Mutating a nanobody against a BIG2 domain-containing protein

The target was a BIG2 domain-containing protein from Gongylonema pulchrum: MSRILSCFYTVLIIRFAVQVDFEDEYRIPRDSRPGTVFGSVVAKSGTTVEYFTTNFNGETTSNAVQWADVDRRTGELRIIRNPKGRFANMEITMVSEGFTKTVTVSFLL

The starting nanobody, numbered sequentially like the target, was: QVQLQESGGGLVQAGGSLRLSCTYSGQIYRIRPMGWFRQAPGKERETVATIDMFNGSTQYADAVKGRFTISRDNAKDTVYLEMNSLKPEDTAVYYCASARRNSGPDDADNWGQGTQVTVSS

All structures and binding outcomes described here were computed predictions, and none was measured experimentally.

The first step made two mutations in the nanobody, R to F at position 32 in CDR1 and F to Y at position 54 in CDR2. R32 had formed a salt bridge with target E91, while F54 had rested against target N55, N57, N89 and E91. Predicted binding was reduced, and the starting sequence remained the working design. The variant could not be placed confidently, but losing the charge pair was a plausible cost.

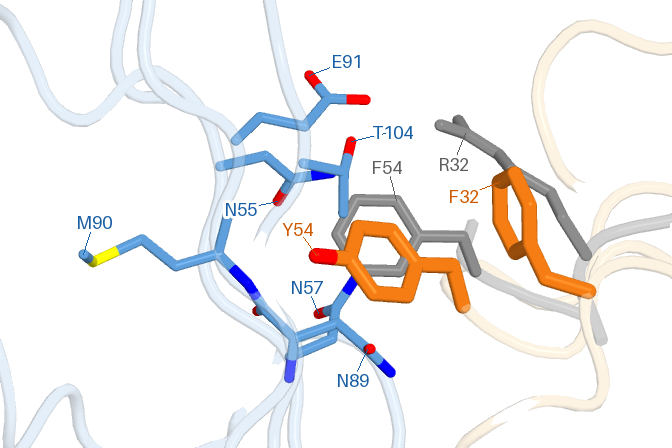
R to F at position 32 and F to Y at position 54, with old side chains gray, new ones orange, and target residues including N57, N89 and E91 blue. These views use one predicted model apiece and draw its polar contacts as dashes; the text counts only contacts that most of the models share.

The second step combined R to I at position 32 with G to Y at position 56, a CDR2 site without a steady target contact. The variant ranked lower. Its pose was uncertain, though isoleucine could not have replaced arginine's salt bridge to target E91.

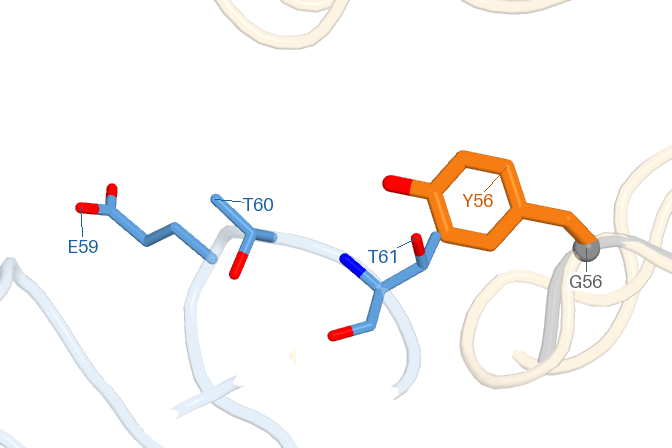
G to Y at position 56, overlaid on the earlier pose near target E59, T60 and T61.

R to I at position 32 was next paired with P to Y at position 33, whose proline had no lasting contact. This pair underperformed in silico. No reliable pose emerged, and the missing positive charge was again a suspect.

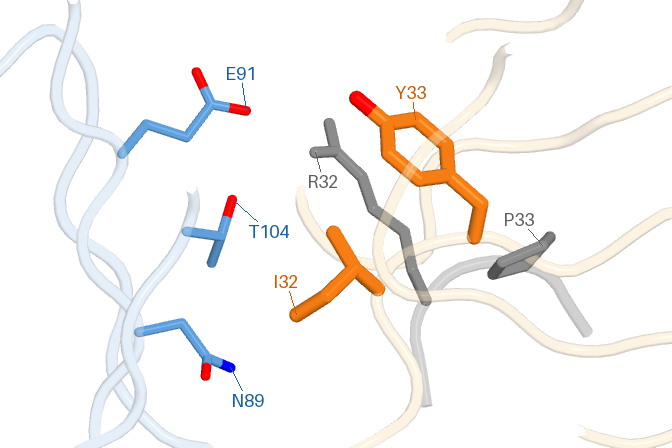
R to I at position 32 and P to Y at position 33, near target N89, E91 and T104.

Step four changed I to Y at position 28 and Y to R at position 29. Both CDR1 residues had touched target F87, and Y29 had also met target S106 and L108 and hydrogen-bonded to E25. The mutations were predicted to weaken binding. The arrangement was unresolved, but arginine may have covered the nonpolar patch less well than a ring.

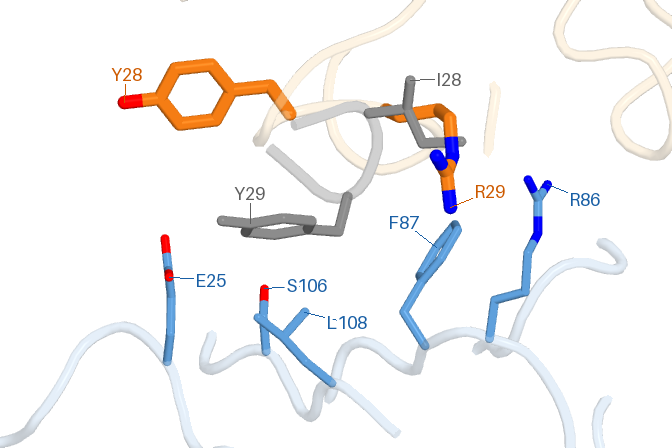
I to Y at position 28 and Y to R at position 29, overlaid on the earlier pose near target E25, F87 and L108.

Then came I to S at position 28, beside target F87, and R to K at position 101 in CDR3. R101 had lain along target T104, hydrogen-bonding to its backbone and to target S106. The variant ranked lower and had no dependable pose. Serine's smaller nonpolar surface or lysine's more limited hydrogen bonding could have been responsible.

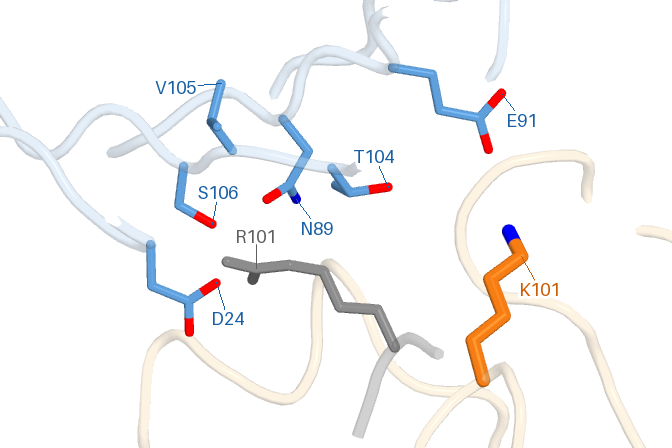
R to K at position 101, overlaid on the earlier pose near target T104 and S106.

Step six joined P to Y at position 33 with N to G at position 102, where the CDR3 asparagine had only grazed target T104. Predicted binding was improved, and both mutations entered the working design. Neither new residue touched the target steadily, so contacts did not explain the gain.

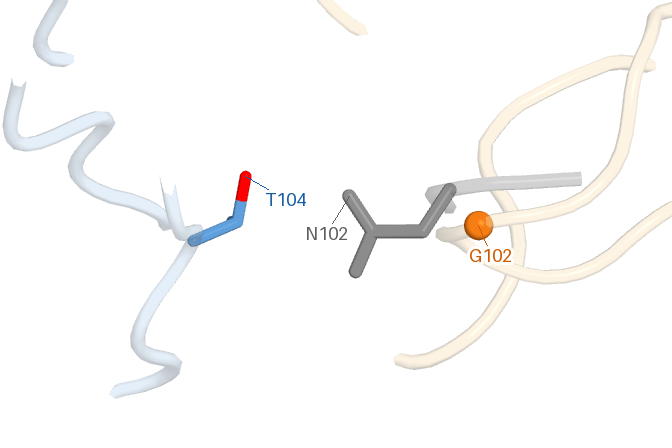
N to G at position 102, near target T104.

The seventh step tried I to A at position 28 and R to K at position 32, the respective partners of target F87 and E91. Predicted binding was greatly reduced, and the pose was uncertain. Alanine may have been too small to cover the ring, or lysine a poor substitute despite its charge.

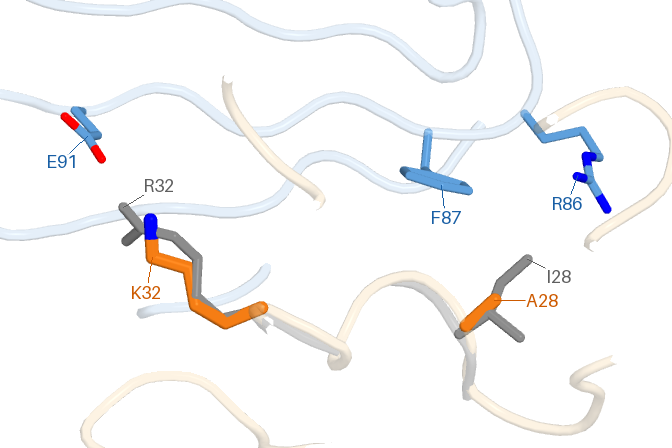
I to A at position 28 and R to K at position 32, near target R86, F87 and E91.

Next were Y to W at position 29 and M to Q at position 53 in CDR2. Y29 had contacted target E25, F87 and L108, whereas M53 had just brushed target N57. The variant outperformed the working design in silico and replaced it. W29 retained those contacts, including the hydrogen bond, and added a backbone hydrogen bond to target N89, while Q53 made no steady contact. The larger ring plausibly suited the patch, although its effect was not isolated.

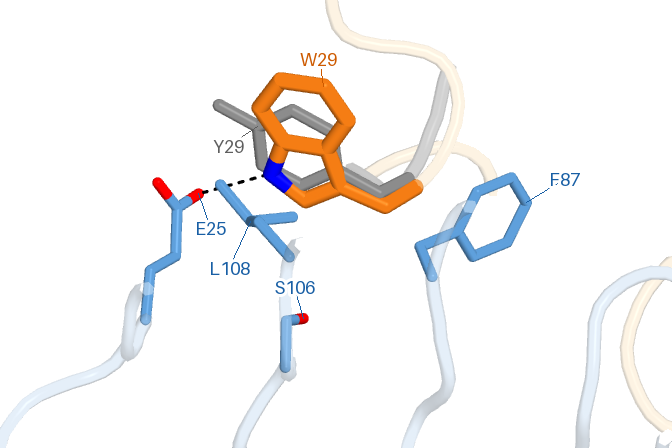
Y to W at position 29, near target E25, F87, S106 and L108.

Step nine introduced M to L at position 34 in CDR1 and F to M at position 54. M34 had no stable contact, and F54 by then lay against target N57, N89 and T104. The pair was predicted to strengthen binding and was kept. L34 still lacked steady contact, but M54 spread across target N55, N57, N89, M90 and E91, with a backbone hydrogen bond to N57. A flexible side chain may have followed these strands better than a rigid ring.

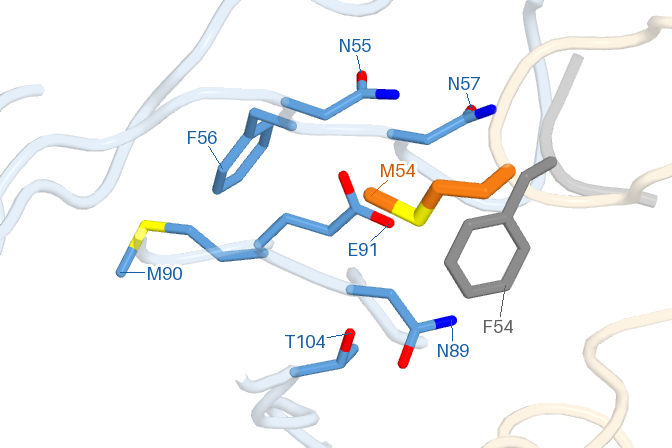
F to M at position 54, near target N55, N57, N89, M90 and E91.

The tenth step made Q to M at position 53 and M to F at position 54, where both residues had backbone hydrogen bonds to target N57. The variant ranked lower. Those bonds survived, but F54 lacked methionine's packing against target N55, M90 and E91, suggesting that broad coverage mattered.

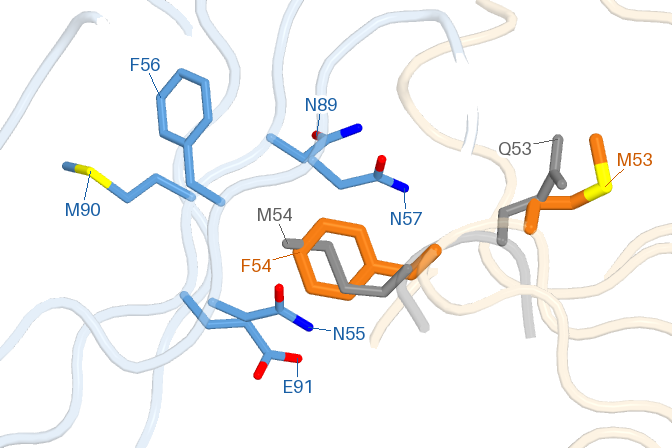
Q to M at position 53 and M to F at position 54, near target N55, N57, N89 and M90.

I to P at position 28 followed, together with R to S at position 30 in CDR1. I28 had leaned on target F87, and R30 had formed a salt bridge with target E25. Predicted binding was sharply reduced. P28 still met F87, but S30 made no steady contact and the nanobody's W29 lost its packing against E25. The missing charge, a proline-altered loop, or both probably contributed.

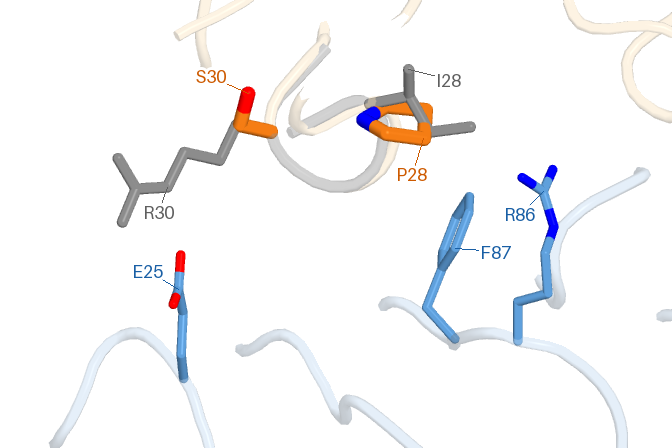
I to P at position 28 and R to S at position 30, near target E25, R86 and F87.

Step twelve combined R to S at position 30 with R to M at position 32, replacing the partners of target E25 and E91. It underperformed in silico. Both salt bridges disappeared, and new packing between M32 and target T104 apparently did not compensate.

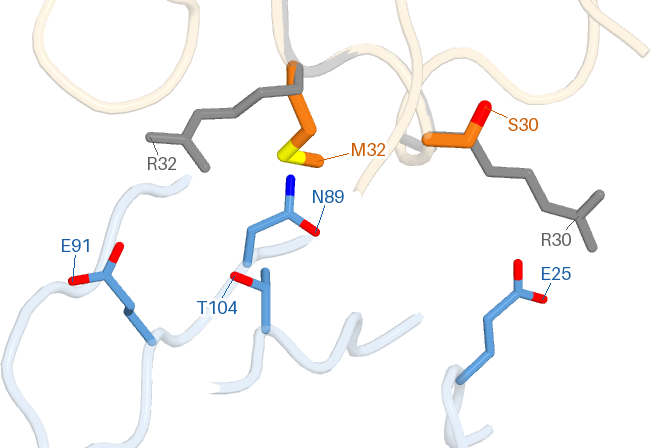
R to S at position 30 and R to M at position 32, near target E25, E91 and T104.

The next mutations were I to L at position 28, beside target F87, and R to P at position 101, beside target T104 and S106. The variant ranked far lower. L28 kept its contact and W29 gained one with target S106, but P101 scarcely reached T104 and had no hydrogen bond to S106. Losing arginine's reach and hydrogen-bond donors was a likely cause.

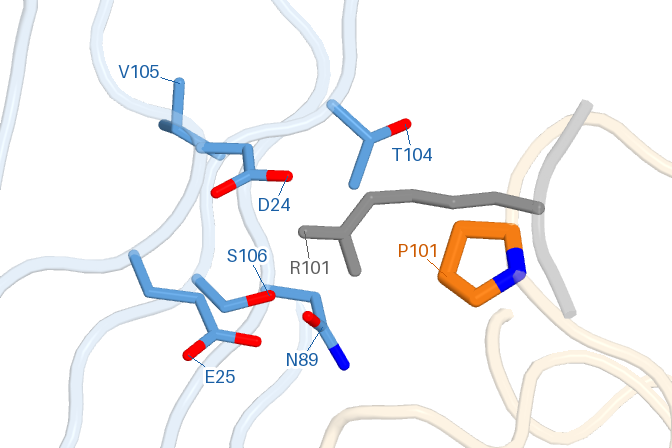
R to P at position 101, near target N89, T104 and S106.

At the same contact sites, step fourteen tried I to W at position 28 and R to L at position 101. These were predicted to weaken binding greatly, and no trustworthy pose was found. Tryptophan may have been too bulky, and leucine's side chain could not donate hydrogen bonds.

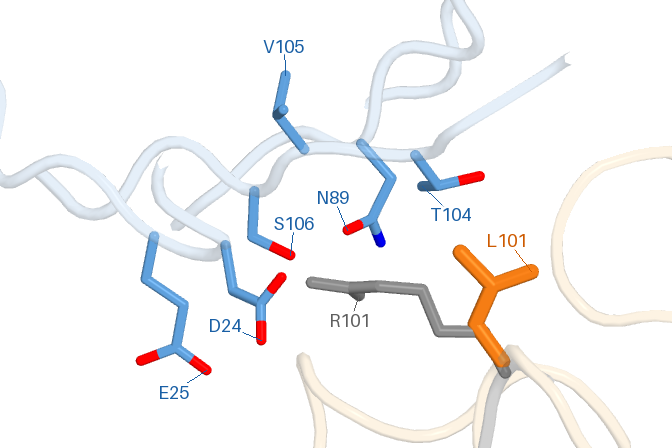
R to L at position 101, overlaid on the earlier pose near target N89, T104 and S106.

Step fifteen made G to Y at position 56 and D to E at position 107 in CDR3, neither previously in steady contact. The variant ranked higher and became the working design. Y56 hydrogen-bonded to target N57, while E107 found no lasting partner. The new bond may have helped, and the same tyrosine's result in step two may have reflected the accompanying loss of R32.

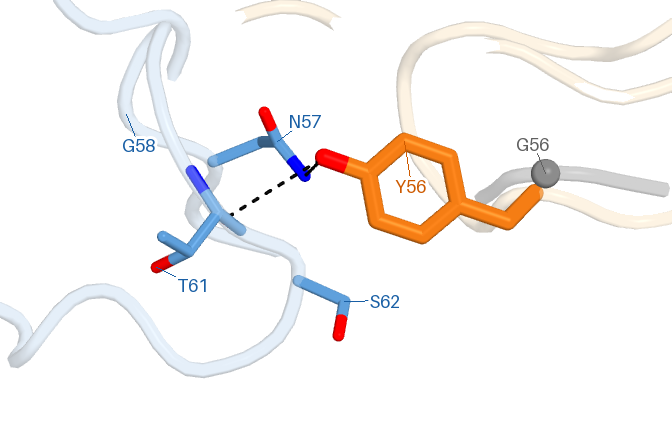
G to Y at position 56, near target N57, G58, T61 and S62.

Q to S at position 53 was then coupled with M to Y at position 54. Q53 had lightly touched target N57, while M54's broad footprint included target F56. Predicted binding was reduced. S53 had no steady contact, Y54 touched only target N57 and N89, and positions 54 and 56 lost their hydrogen bonds to N57. A ring again seemed to fit less well than methionine.

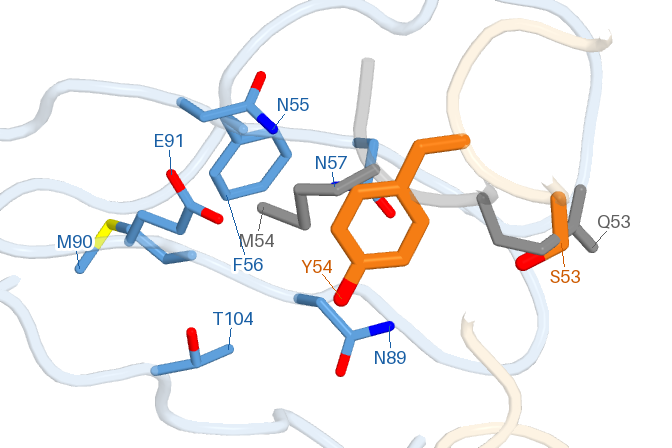
Q to S at position 53 and M to Y at position 54, near target N55, F56, N57 and N89.

Step seventeen changed R to Y at position 30 and Y to A at position 56, the partners of target E25 and N57. The variant underperformed markedly in silico. Y30 touched and hydrogen-bonded to E25 without pairing its charge, and A56 had no steady contact. Although W29 gained target S106, M54 lost target F56 and its backbone bond to N57, so the cost may have come from both loops.

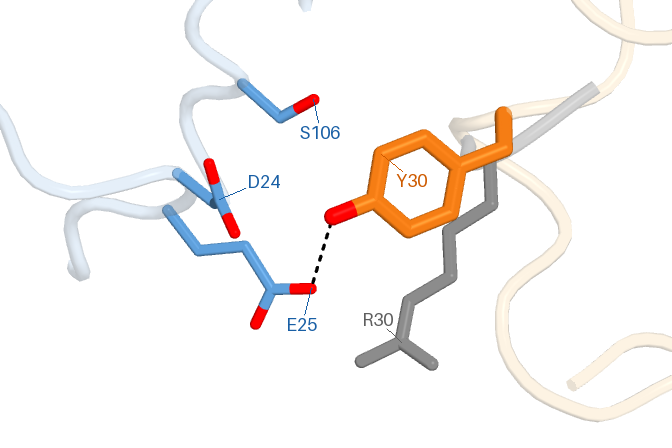
R to Y at position 30, near target D24, E25 and S106.

Another step paired I to A at position 28, beside target F87, with R to P at position 101. R101 by then hydrogen-bonded to target N89 and S106 while resting on T104. Predicted binding was greatly reduced. The pose was unreliable, but both replacements probably offered too little reach.

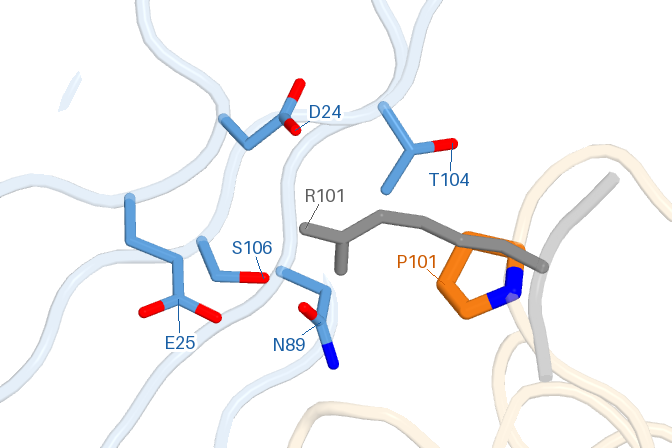
R to P at position 101, with target N89, T104 and S106.

Step nineteen gave those same sites I to V at position 28 and R to K at position 101. The variant ranked lower. V28 still touched target F87, and K101 kept target T104 and S106, but its hydrogen bond to N89 was absent, as was M54's contact with target F56. Lysine perhaps could not span the partners of arginine's branched tip.

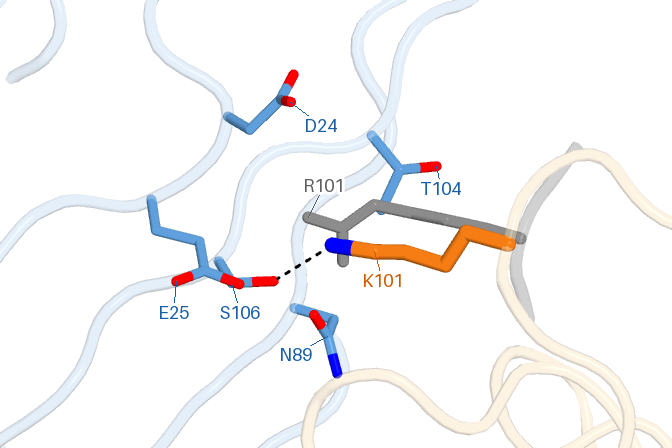
R to K at position 101, near target N89, T104 and S106.

The best design overall came from step fifteen and ranked far higher than the start. It carried the new residues W29, Y33, L34, Q53, M54, Y56, G102 and E107, and its interface was confidently predicted.

Its sequence was: QVQLQESGGGLVQAGGSLRLSCTYSGQIWRIRYLGWFRQAPGKERETVATIDQMNYSTQYADAVKGRFTISRDNAKDTVYLEMNSLKPEDTAVYYCASARRGSGPDEADNWGQGTQVTVSS

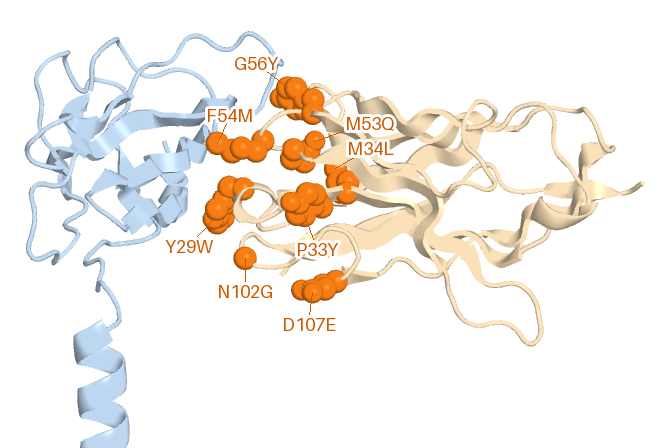
The final complex, with the target pale blue, the nanobody pale orange, and side chains that differed from the start as orange spheres.

Because mutations came in pairs, preferences at single positions remained inferences. The predictions favored arginines at nanobody positions 30 and 32, opposite target E25 and E91, and another at 101 to reach target N89, T104 and S106. They favored isoleucine at 28 against target F87, with a large aromatic residue at 29 covering F87 and L108 and hydrogen-bonding to E25. In CDR2 they favored flexible methionine at 54 across the target's strands and tyrosine at 56 bonding to target N57. Framework residues N74 and D77 met target E59 and R86 but were never varied. The changes to avoid, by these predictions, were replacing I28 or any of the three arginines, even conservatively, and putting an aromatic ring back at position 54.